The target is an ArsR-type helix-turn-helix domain protein from the bacterial candidate phyla. Its site combines a largely hydrophobic helical surface with more polar strands and loops alongside.

Target sequence: MKCTQKSDLESISNILTIVSQPNRLQIICLLNKGELCVCKITDALDLKQNLISHHLNLLKNIGLLNTRREGKNIFYSLDKATYKIFQKNIKNIFSL

The binder is an antibody Fv with a heavy chain (HC) and a light chain (LC), each numbered sequentially.

Starting design: VH: EVQLVESGGGLVKPGGSLKLSCAASGFTLSISVMSWVRQTPEKRLEWVAMIYPIWNAIYYPDSVKGRFTISRDNAKNTLYLQMSSLRSEDTAMYYCARPGNYGAMDYWGQGTLVTVSS VL: DIQMTQSPASQSASLGESVTITCLASQTIKRYLAWYQQKPGKSPQLLIYAANNLADGVPSRFSGSGSGTKFSFKISSLQAEDFVSYYCQQSENLPLTFGGGTKLEIK

Folding the sequences together gives this model.
Amino acid sequence: MKCTQKSDLESISNILTIVSQPNRLQIICLLNKGELCVCKITDALDLKQNLISHHLNLLKNIGLLNTRREGKNIFYSLDKATYKIFQKNIKNIFSL
Amino acid sequence: EVQLVESGGGLVKPGGSLKLSCAASGFTLSISVMSWVRQTPEKRLEWVAMIYPIWNAIYYPDSVKGRFTISRDNAKNTLYLQMSSLRSEDTAMYYCARPGNYGAMDYWGQGTLVTVSS
Amino acid sequence: DIQMTQSPASQSASLGESVTITCLASQTIKRYLAWYQQKPGKSPQLLIYAANNLADGVPSRFSGSGSGTKFSFKISSLQAEDFVSYYCQQSENLPLTFGGGTKLEIK
């Protein structure tokens, strides 16, 4: 990534804006340990389910989350490829 | 309604170039993973390019690396595949596709035919 | 690279029968396996993702199973429109790779 490319910086800024919201950061942190159903995410964040669903949709729409069904439950997990790309570029921006 | 419409295919000689377009509607291309997949005359499906919204990360298989370039114009909601140094084995129907859950391609365009022949 | 070995290459069956198609991965792909249907002259259409999850609008006679390296795709009670081609695809690692396809033909 080149810091002098304005289009790259705008894309980075858009993604960071979506991720930076505290509830969405909490969801990402929870999912680092593996997949969770919506009920477990709701219990952990103590938020109403419609608000949790809104945050999950925003994260899913940028490719950070996968979903699958098992019985009546919907499970969310971090998309490995997208998450690794995100981590690598965060490290690069901060010279870590 | 999600739609993907490819264009730009045609007949080209070996060593030639073509630029394919994929017009997207019903979703925002700039925040989606997008891909090009081709189908050979033998009906084999082959992945040829991927672009991620996060950091605009781009990937190619070795068979096309250095010859093909995926790009997008977010203002036009359009995906591109610039192909150069074309070979007869590049003859295929080229599809633009959107990887979704678990990397499964949940939407495909109708395809555009590329024929590389002397 | 992960090789996907799909079998059989072709299969004959009658209306109302059930068929099973298999994909073998050369290394574990966990549940990162999709199944596609392709009608003649059309693009592929997603049927199943994550090995066993039906895509929206896909009839329940289609099902998938498996994890790791061996995956199965089953059509129960075959309908006339099901006699087309099917492909598996892995998405655990790049390059993304597809099975060789299975053409289903009516007896």

All structures and outcomes here are inferred from computer predictions, not measured.

## Variant 1

Q: Does HC A57F + Y102I disrupt association with the target?

A: Yes, severely, according to the prediction. In the starting design, HC Ala57 in CDR-H2 rests on target Ile85, while HC Tyr102 in CDR-H3 packs against target Asn66 and Arg68 and hydrogen-bonds to Asn66 through its backbone. The variant has no reliable placement, and either edit could be responsible.

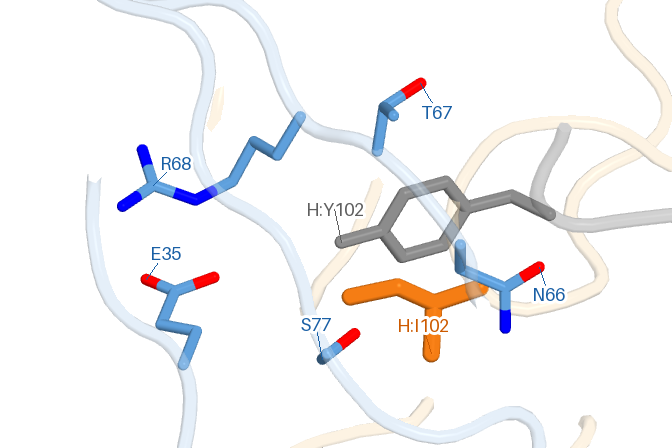
HC Y102I near target Asn66 and Arg68, with the old side chain gray, the new one orange and target residues blue. Here and below, any dashes link polar atoms that lie close in one sampled model; the text follows the consensus of the predictions, so the two can differ.

## Variant 2

Q: Is HC N101A bad news for binding?

A: Yes, the forecast is very bad. HC Asn101 in CDR-H3 packs on target Thr67 and hydrogen-bonds to its side chain and backbone. Alanine lacks the amide, which may explain why no convincing complex emerges.

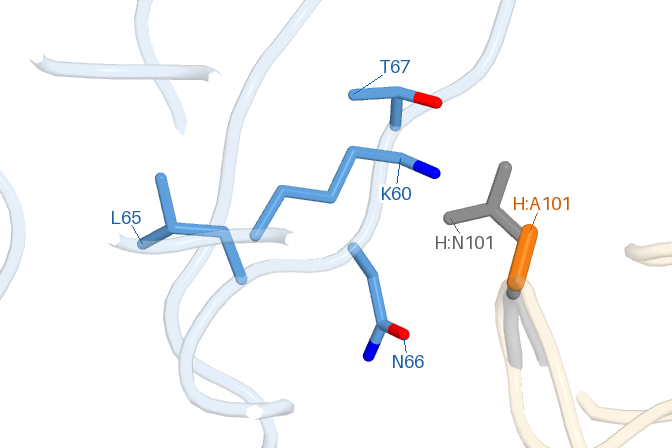
HC N101A, overlaid on the earlier pose, near target Asn66 and Thr67.

## Variant 3

Q: HC N101W: keep, cut, or indifferent?

A: Cut; predicted binding worsens sharply. Tryptophan offers more surface than asparagine, yet the docking becomes uncertain. With both a smaller and a larger replacement faring poorly, target Thr67 seems to favor a compact polar partner.

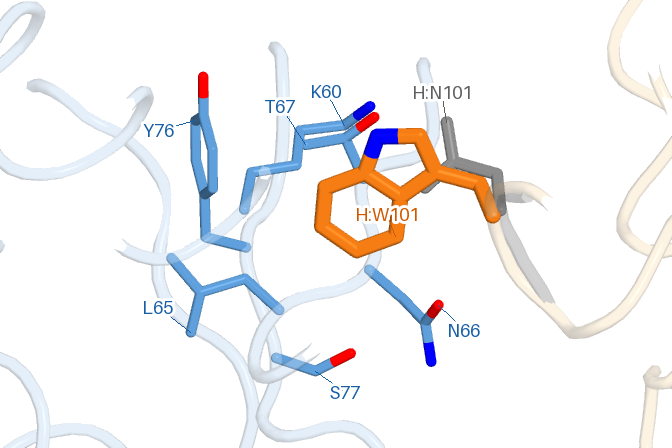
HC N101W, overlaid on the earlier pose, near target Lys60 and Thr67.

## Variant 4

Q: What is the expected effect of HC Y102E?

A: It is expected to diminish binding greatly, leaving no dependable pose. Glutamate could in principle pair with target Arg68, but charge apparently cannot replace the flat ring that lies against Arg68 and Asn66.

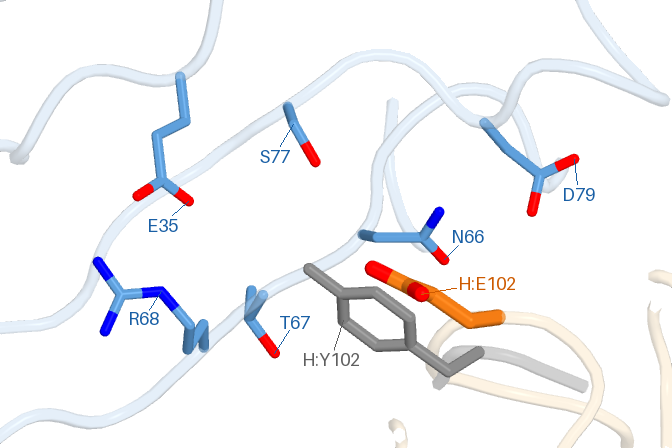
HC Y102E near target Asn66 and Arg68.

## Variant 5

Q: Would LC Y49E make the binder lose its grip?

A: Yes, the modelled grip loosens drastically. LC Tyr49, a framework residue, only grazes target Thr67, and the glutamate variant cannot be placed with confidence. So slight a contact does not explain the loss; the ring may support neighboring loops.

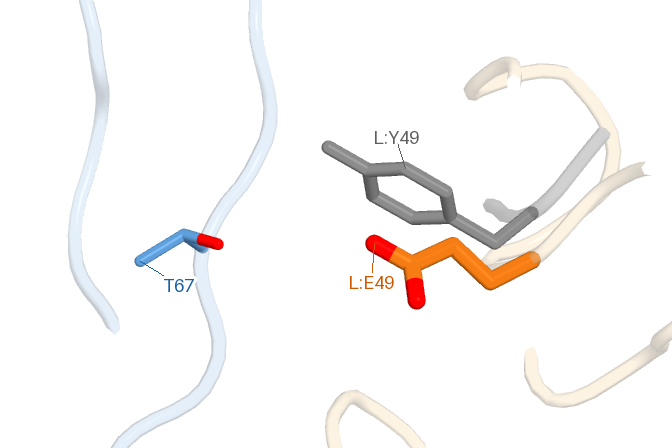
LC Y49E near target Thr67.

## Variant 6

Q: Good or bad for binding: HC Y102Q?

A: Very bad, by prediction, with the pose again unresolved. Neutral glutamine fails as glutamate does, suggesting that the trouble is the missing ring against target Asn66 and Arg68, more than any added charge.

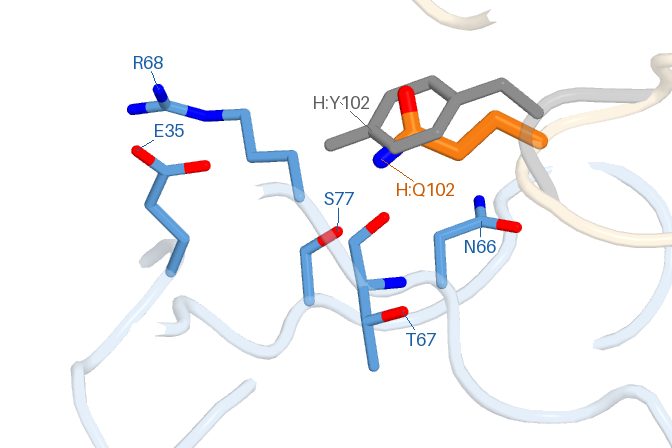
HC Y102Q, overlaid on the earlier pose, near target Asn66 and Arg68.

## Variant 7

Q: Does HC P53V disrupt association?

A: No, predicted association is promoted, and this becomes the current lead. HC Pro53 in CDR-H2 makes a backbone hydrogen bond to target Ser11. Valine makes no lasting contact, but its neighbors shift. HC Ile54 takes over the Ser11 bond and trades target Ile85 and Phe86 for Ile62, HC Trp55 reaches target Ile15, and HC Tyr52 leaves target Ala81. Removing proline's backbone constraint plausibly lets the loop settle better on the helices.

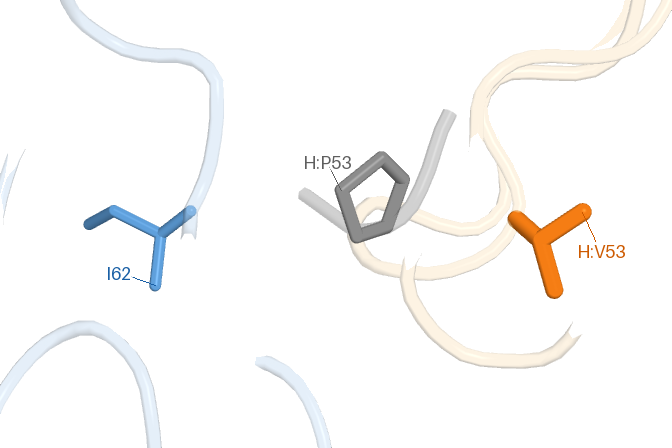
HC P53V near target Ile62.

## Variant 8

Q: Is LC R31T bad news for binding?

A: Yes, the prediction falls far below the current lead. LC Arg31 in CDR-L1 packs on target Arg68 despite their like charges, and threonine loses that contact. HC Tyr102 also leaves Arg68, while LC Tyr49 picks it up. Arginines can stack, and that packing may outweigh the repulsion.

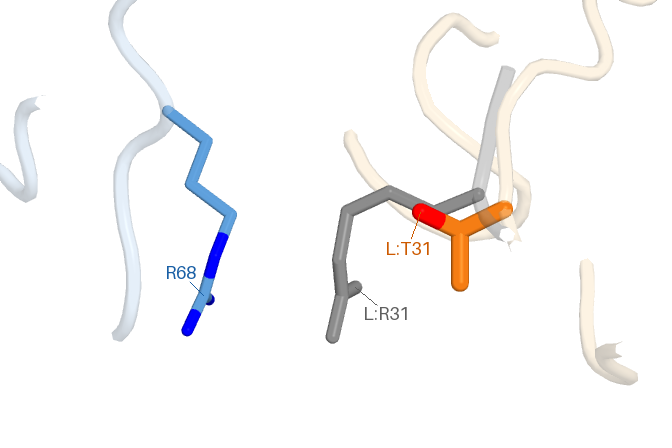
LC R31T near target Arg68.

## Variant 9

Q: LC D56N: keep, cut, or indifferent?

A: Indifferent; computed binding is about flat, so the current lead stays. Neither aspartate nor asparagine at this CDR-L2 position touches the target consistently, so the charge seems to matter little.

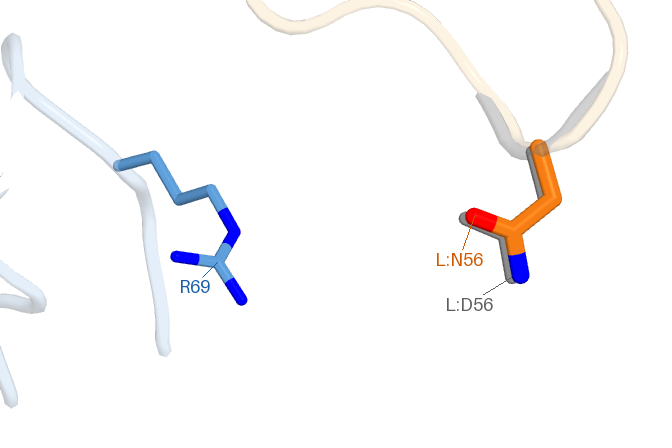
LC D56N with target Arg69.

## Variant 10

Q: What is the expected effect of LC Y32W?

A: It is expected to diminish binding. LC Tyr32 in CDR-L1 just brushes target Asn66. Tryptophan packs on target Asp79 instead, and LC Tyr49 gains contact with target Arg68. A bulkier ring without a hydroxyl may suit this polar patch poorly.

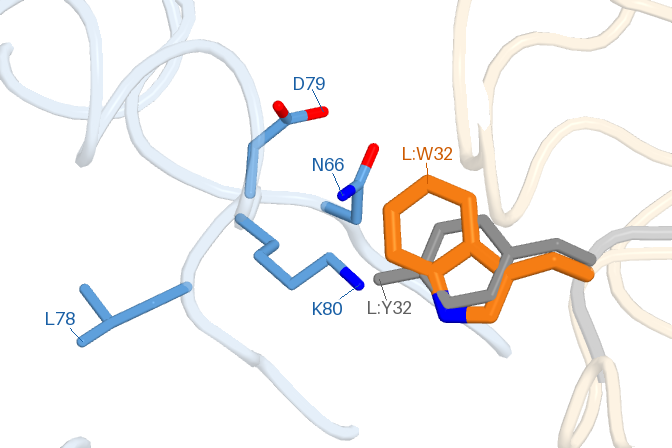
LC Y32W near target Asn66 and Asp79.

## Variant 11

Q: Would HC N56K loosen the grip?

A: No, the predicted grip stays about the same, and the edit is not kept. HC Asn56 in CDR-H2 hydrogen-bonds to target Asp8, whereas lysine packs on target Ser11 without forming a salt bridge. HC Trp55 adds packing on target Ile62, and HC Tyr102 on target Thr67. These gains may offset the lost bond.

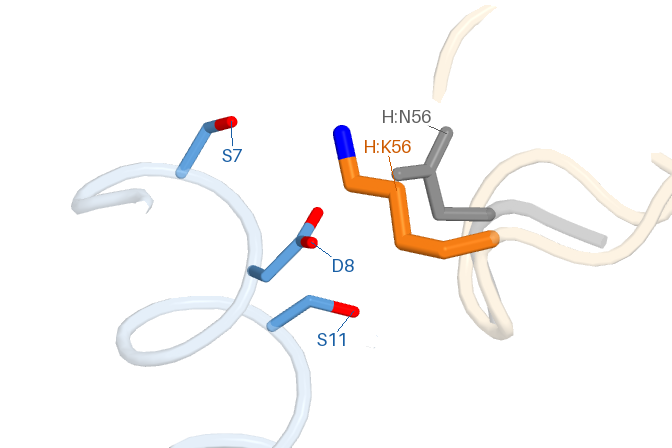
HC N56K near target Asp8 and Ser11.

## Variant 12

Q: Good or bad for binding: HC W55F + Y102S?

A: Very bad in the model, which finds no trustworthy arrangement. In the current lead, HC Trp55 nestles among target Ile15, Thr82, Ile85 and Phe86 and hydrogen-bonds to the backbone of Ile62. Phenylalanine cannot donate that bond, but serine also removes the sensitive HC Tyr102 ring, so the blame cannot be divided.

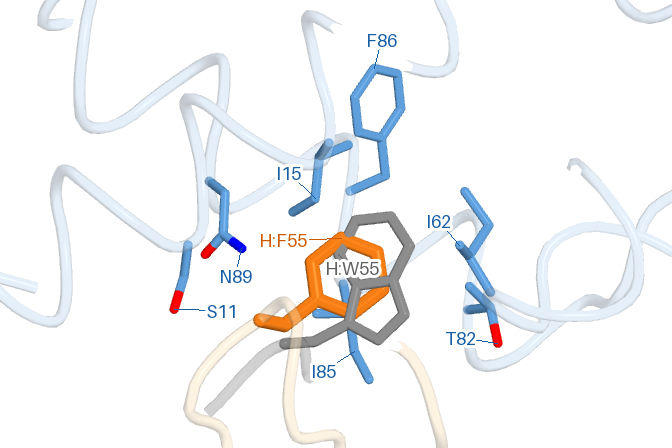
HC W55F near target Ile15, Ile62 and Phe86.

## Variant 13

Q: Does HC Y102Q disrupt association when made in the current lead?

A: Yes, predicted association again collapses, with no settled pose. The rearranged CDR-H2 evidently cannot make up for losing the ring on target Asn66 and Arg68.

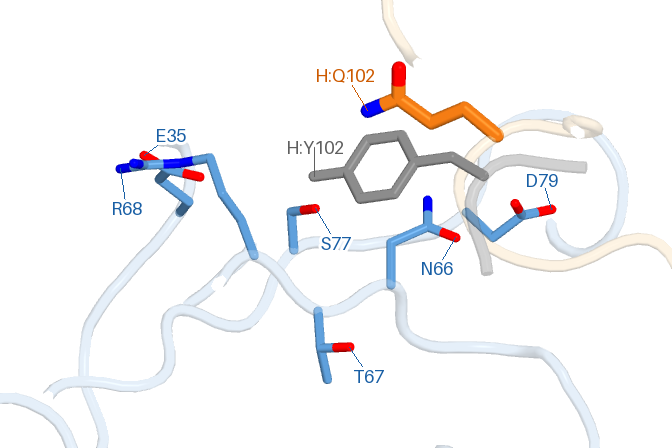
HC Y102Q near target Asn66, Thr67 and Arg68.

## Variant 14

Q: Is HC Y52M + N56Y bad news for binding?

A: Yes, it is predicted to be very bad news. The edits replace a CDR-H2 ring lying on target Ile85 with a flexible chain, and the partner of target Asp8 with a bulky ring. No credible pose remains to show which matters more.

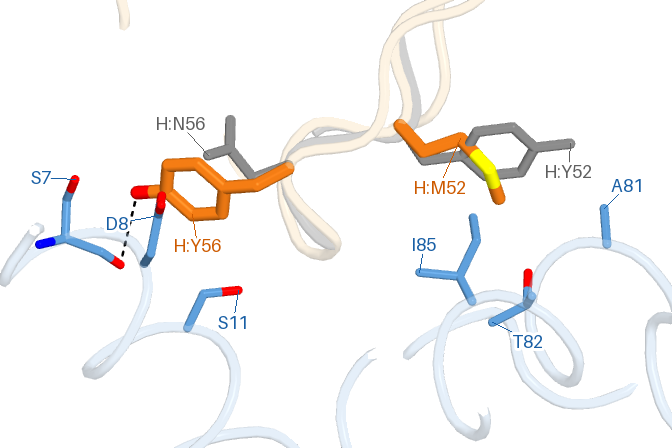
HC Y52M + N56Y near target Asp8 and Ile85.

## Variant 15

Q: HC Y52W + LC N53D: keep, cut, or indifferent?

A: Cut; modelled binding drops steeply and the pose becomes doubtful. Tryptophan might crowd target Ile85. LC Asn53 in CDR-L2 packs on target Arg68 and hydrogen-bonds to the backbone of Arg69, a bond aspartate could lose if the amide is the donor. Neither edit is tested alone.

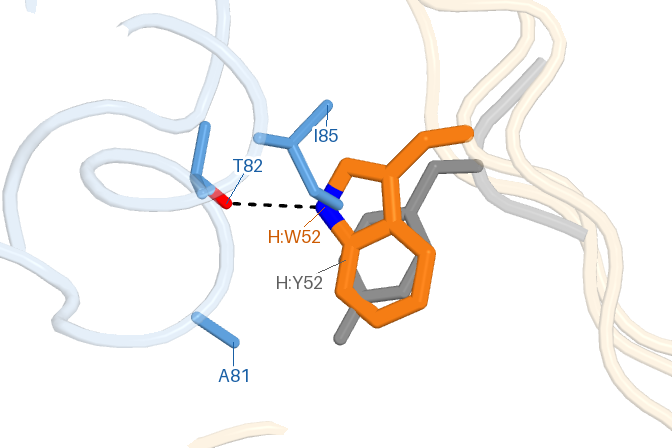
HC Y52W near target Ala81 and Ile85.

## Variant 16

Q: What is the expected effect of HC W55Y?

A: It is expected to enhance binding, and joins P53V in the current lead. Tyrosine preserves the packing on target Ile15, Thr82, Ile85 and Phe86 and the bond to the Ile62 backbone, while its own backbone gains a hydrogen bond to target Asn89. A slimmer ring that still carries a donor may fit this hydrophobic pocket more comfortably.

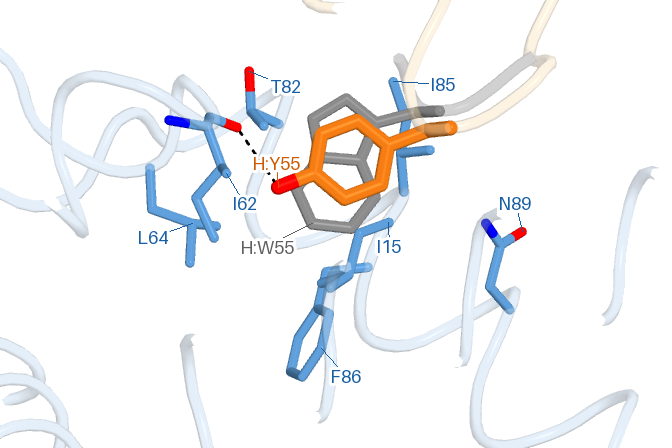
HC W55Y near target Ile62, Phe86 and Asn89.

## Variant 17

Q: Would HC I54L + G103R loosen the grip?

A: No, the predicted grip tightens, and both edits are kept. HC Leu54 retains isoleucine's packing on target Ile15 and Ile62 and its backbone bond to Ser11. In CDR-H3, where glycine has no stable contact, HC Arg103 forms a salt bridge with target Asp79. LC Tyr32 gains hydrogen bonds to target Asn66 and Asp79. HC Asn101 loses its bond to the target Thr67 side chain, and LC Lys30 no longer sits near the like-charged target Lys80. The salt bridge is an appealing explanation, but neither edit is isolated.

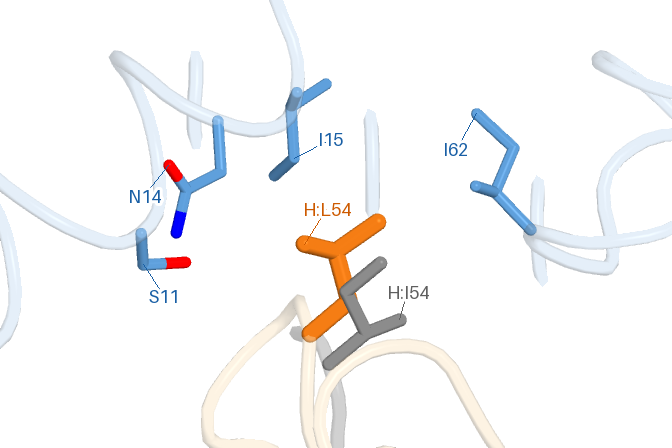
HC I54L near target Ser11, Ile15 and Ile62.

## The resulting design

The best design overall carries HC P53V + I54L + W55Y + G103R. Its predicted binding is far better than that of the start, and its modelled interface is confident.

Final design: VH: EVQLVESGGGLVKPGGSLKLSCAASGFTLSISVMSWVRQTPEKRLEWVAMIYVLYNAIYYPDSVKGRFTISRDNAKNTLYLQMSSLRSEDTAMYYCARPGNYRAMDYWGQGTLVTVSS VL: DIQMTQSPASQSASLGESVTITCLASQTIKRYLAWYQQKPGKSPQLLIYAANNLADGVPSRFSGSGSGTKFSFKISSLQAEDFVSYYCQQSENLPLTFGGGTKLEIK

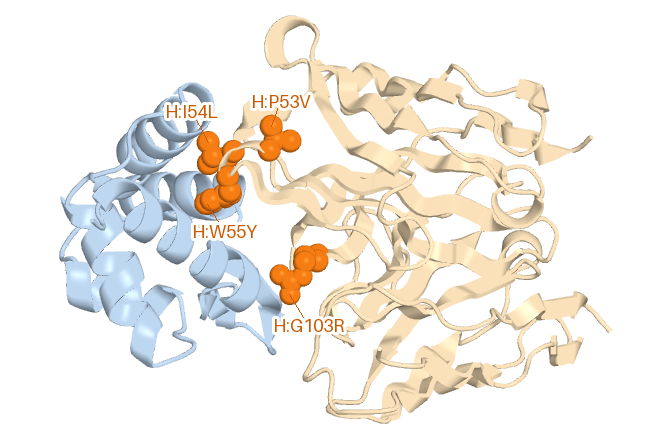
The final complex, with the target pale blue, the binder pale orange and the changed side chains as orange spheres.

## What this target wants

On the helical surface, the predictions favor hydrophobic packing from CDR-H2. That means an aliphatic side chain at HC 54 against target Ile15 and Ile62, and an aromatic donor at HC 55, with tyrosine preferred to tryptophan. HC Tyr52, Ala57 and Tyr59 cover target Ile85, and valine is favored over proline at HC 53.

Along the strands, they favor the compact amide of HC Asn101 at target Thr67 and the ring of HC Tyr102 on target Asn66 and Arg68, with LC Arg31 and Asn53 also packing on Arg68. Target Asp79 is met by HC Arg103 and LC Tyr32, although the arginine is only tested alongside HC Leu54.

The predictions argue against replacing HC Asn101 or Tyr102, enlarging LC Tyr32, putting glutamate at LC 49, or shortening LC Arg31 just to remove a like-charge pair. The edits tried singly at position 56 of either chain make little predicted difference.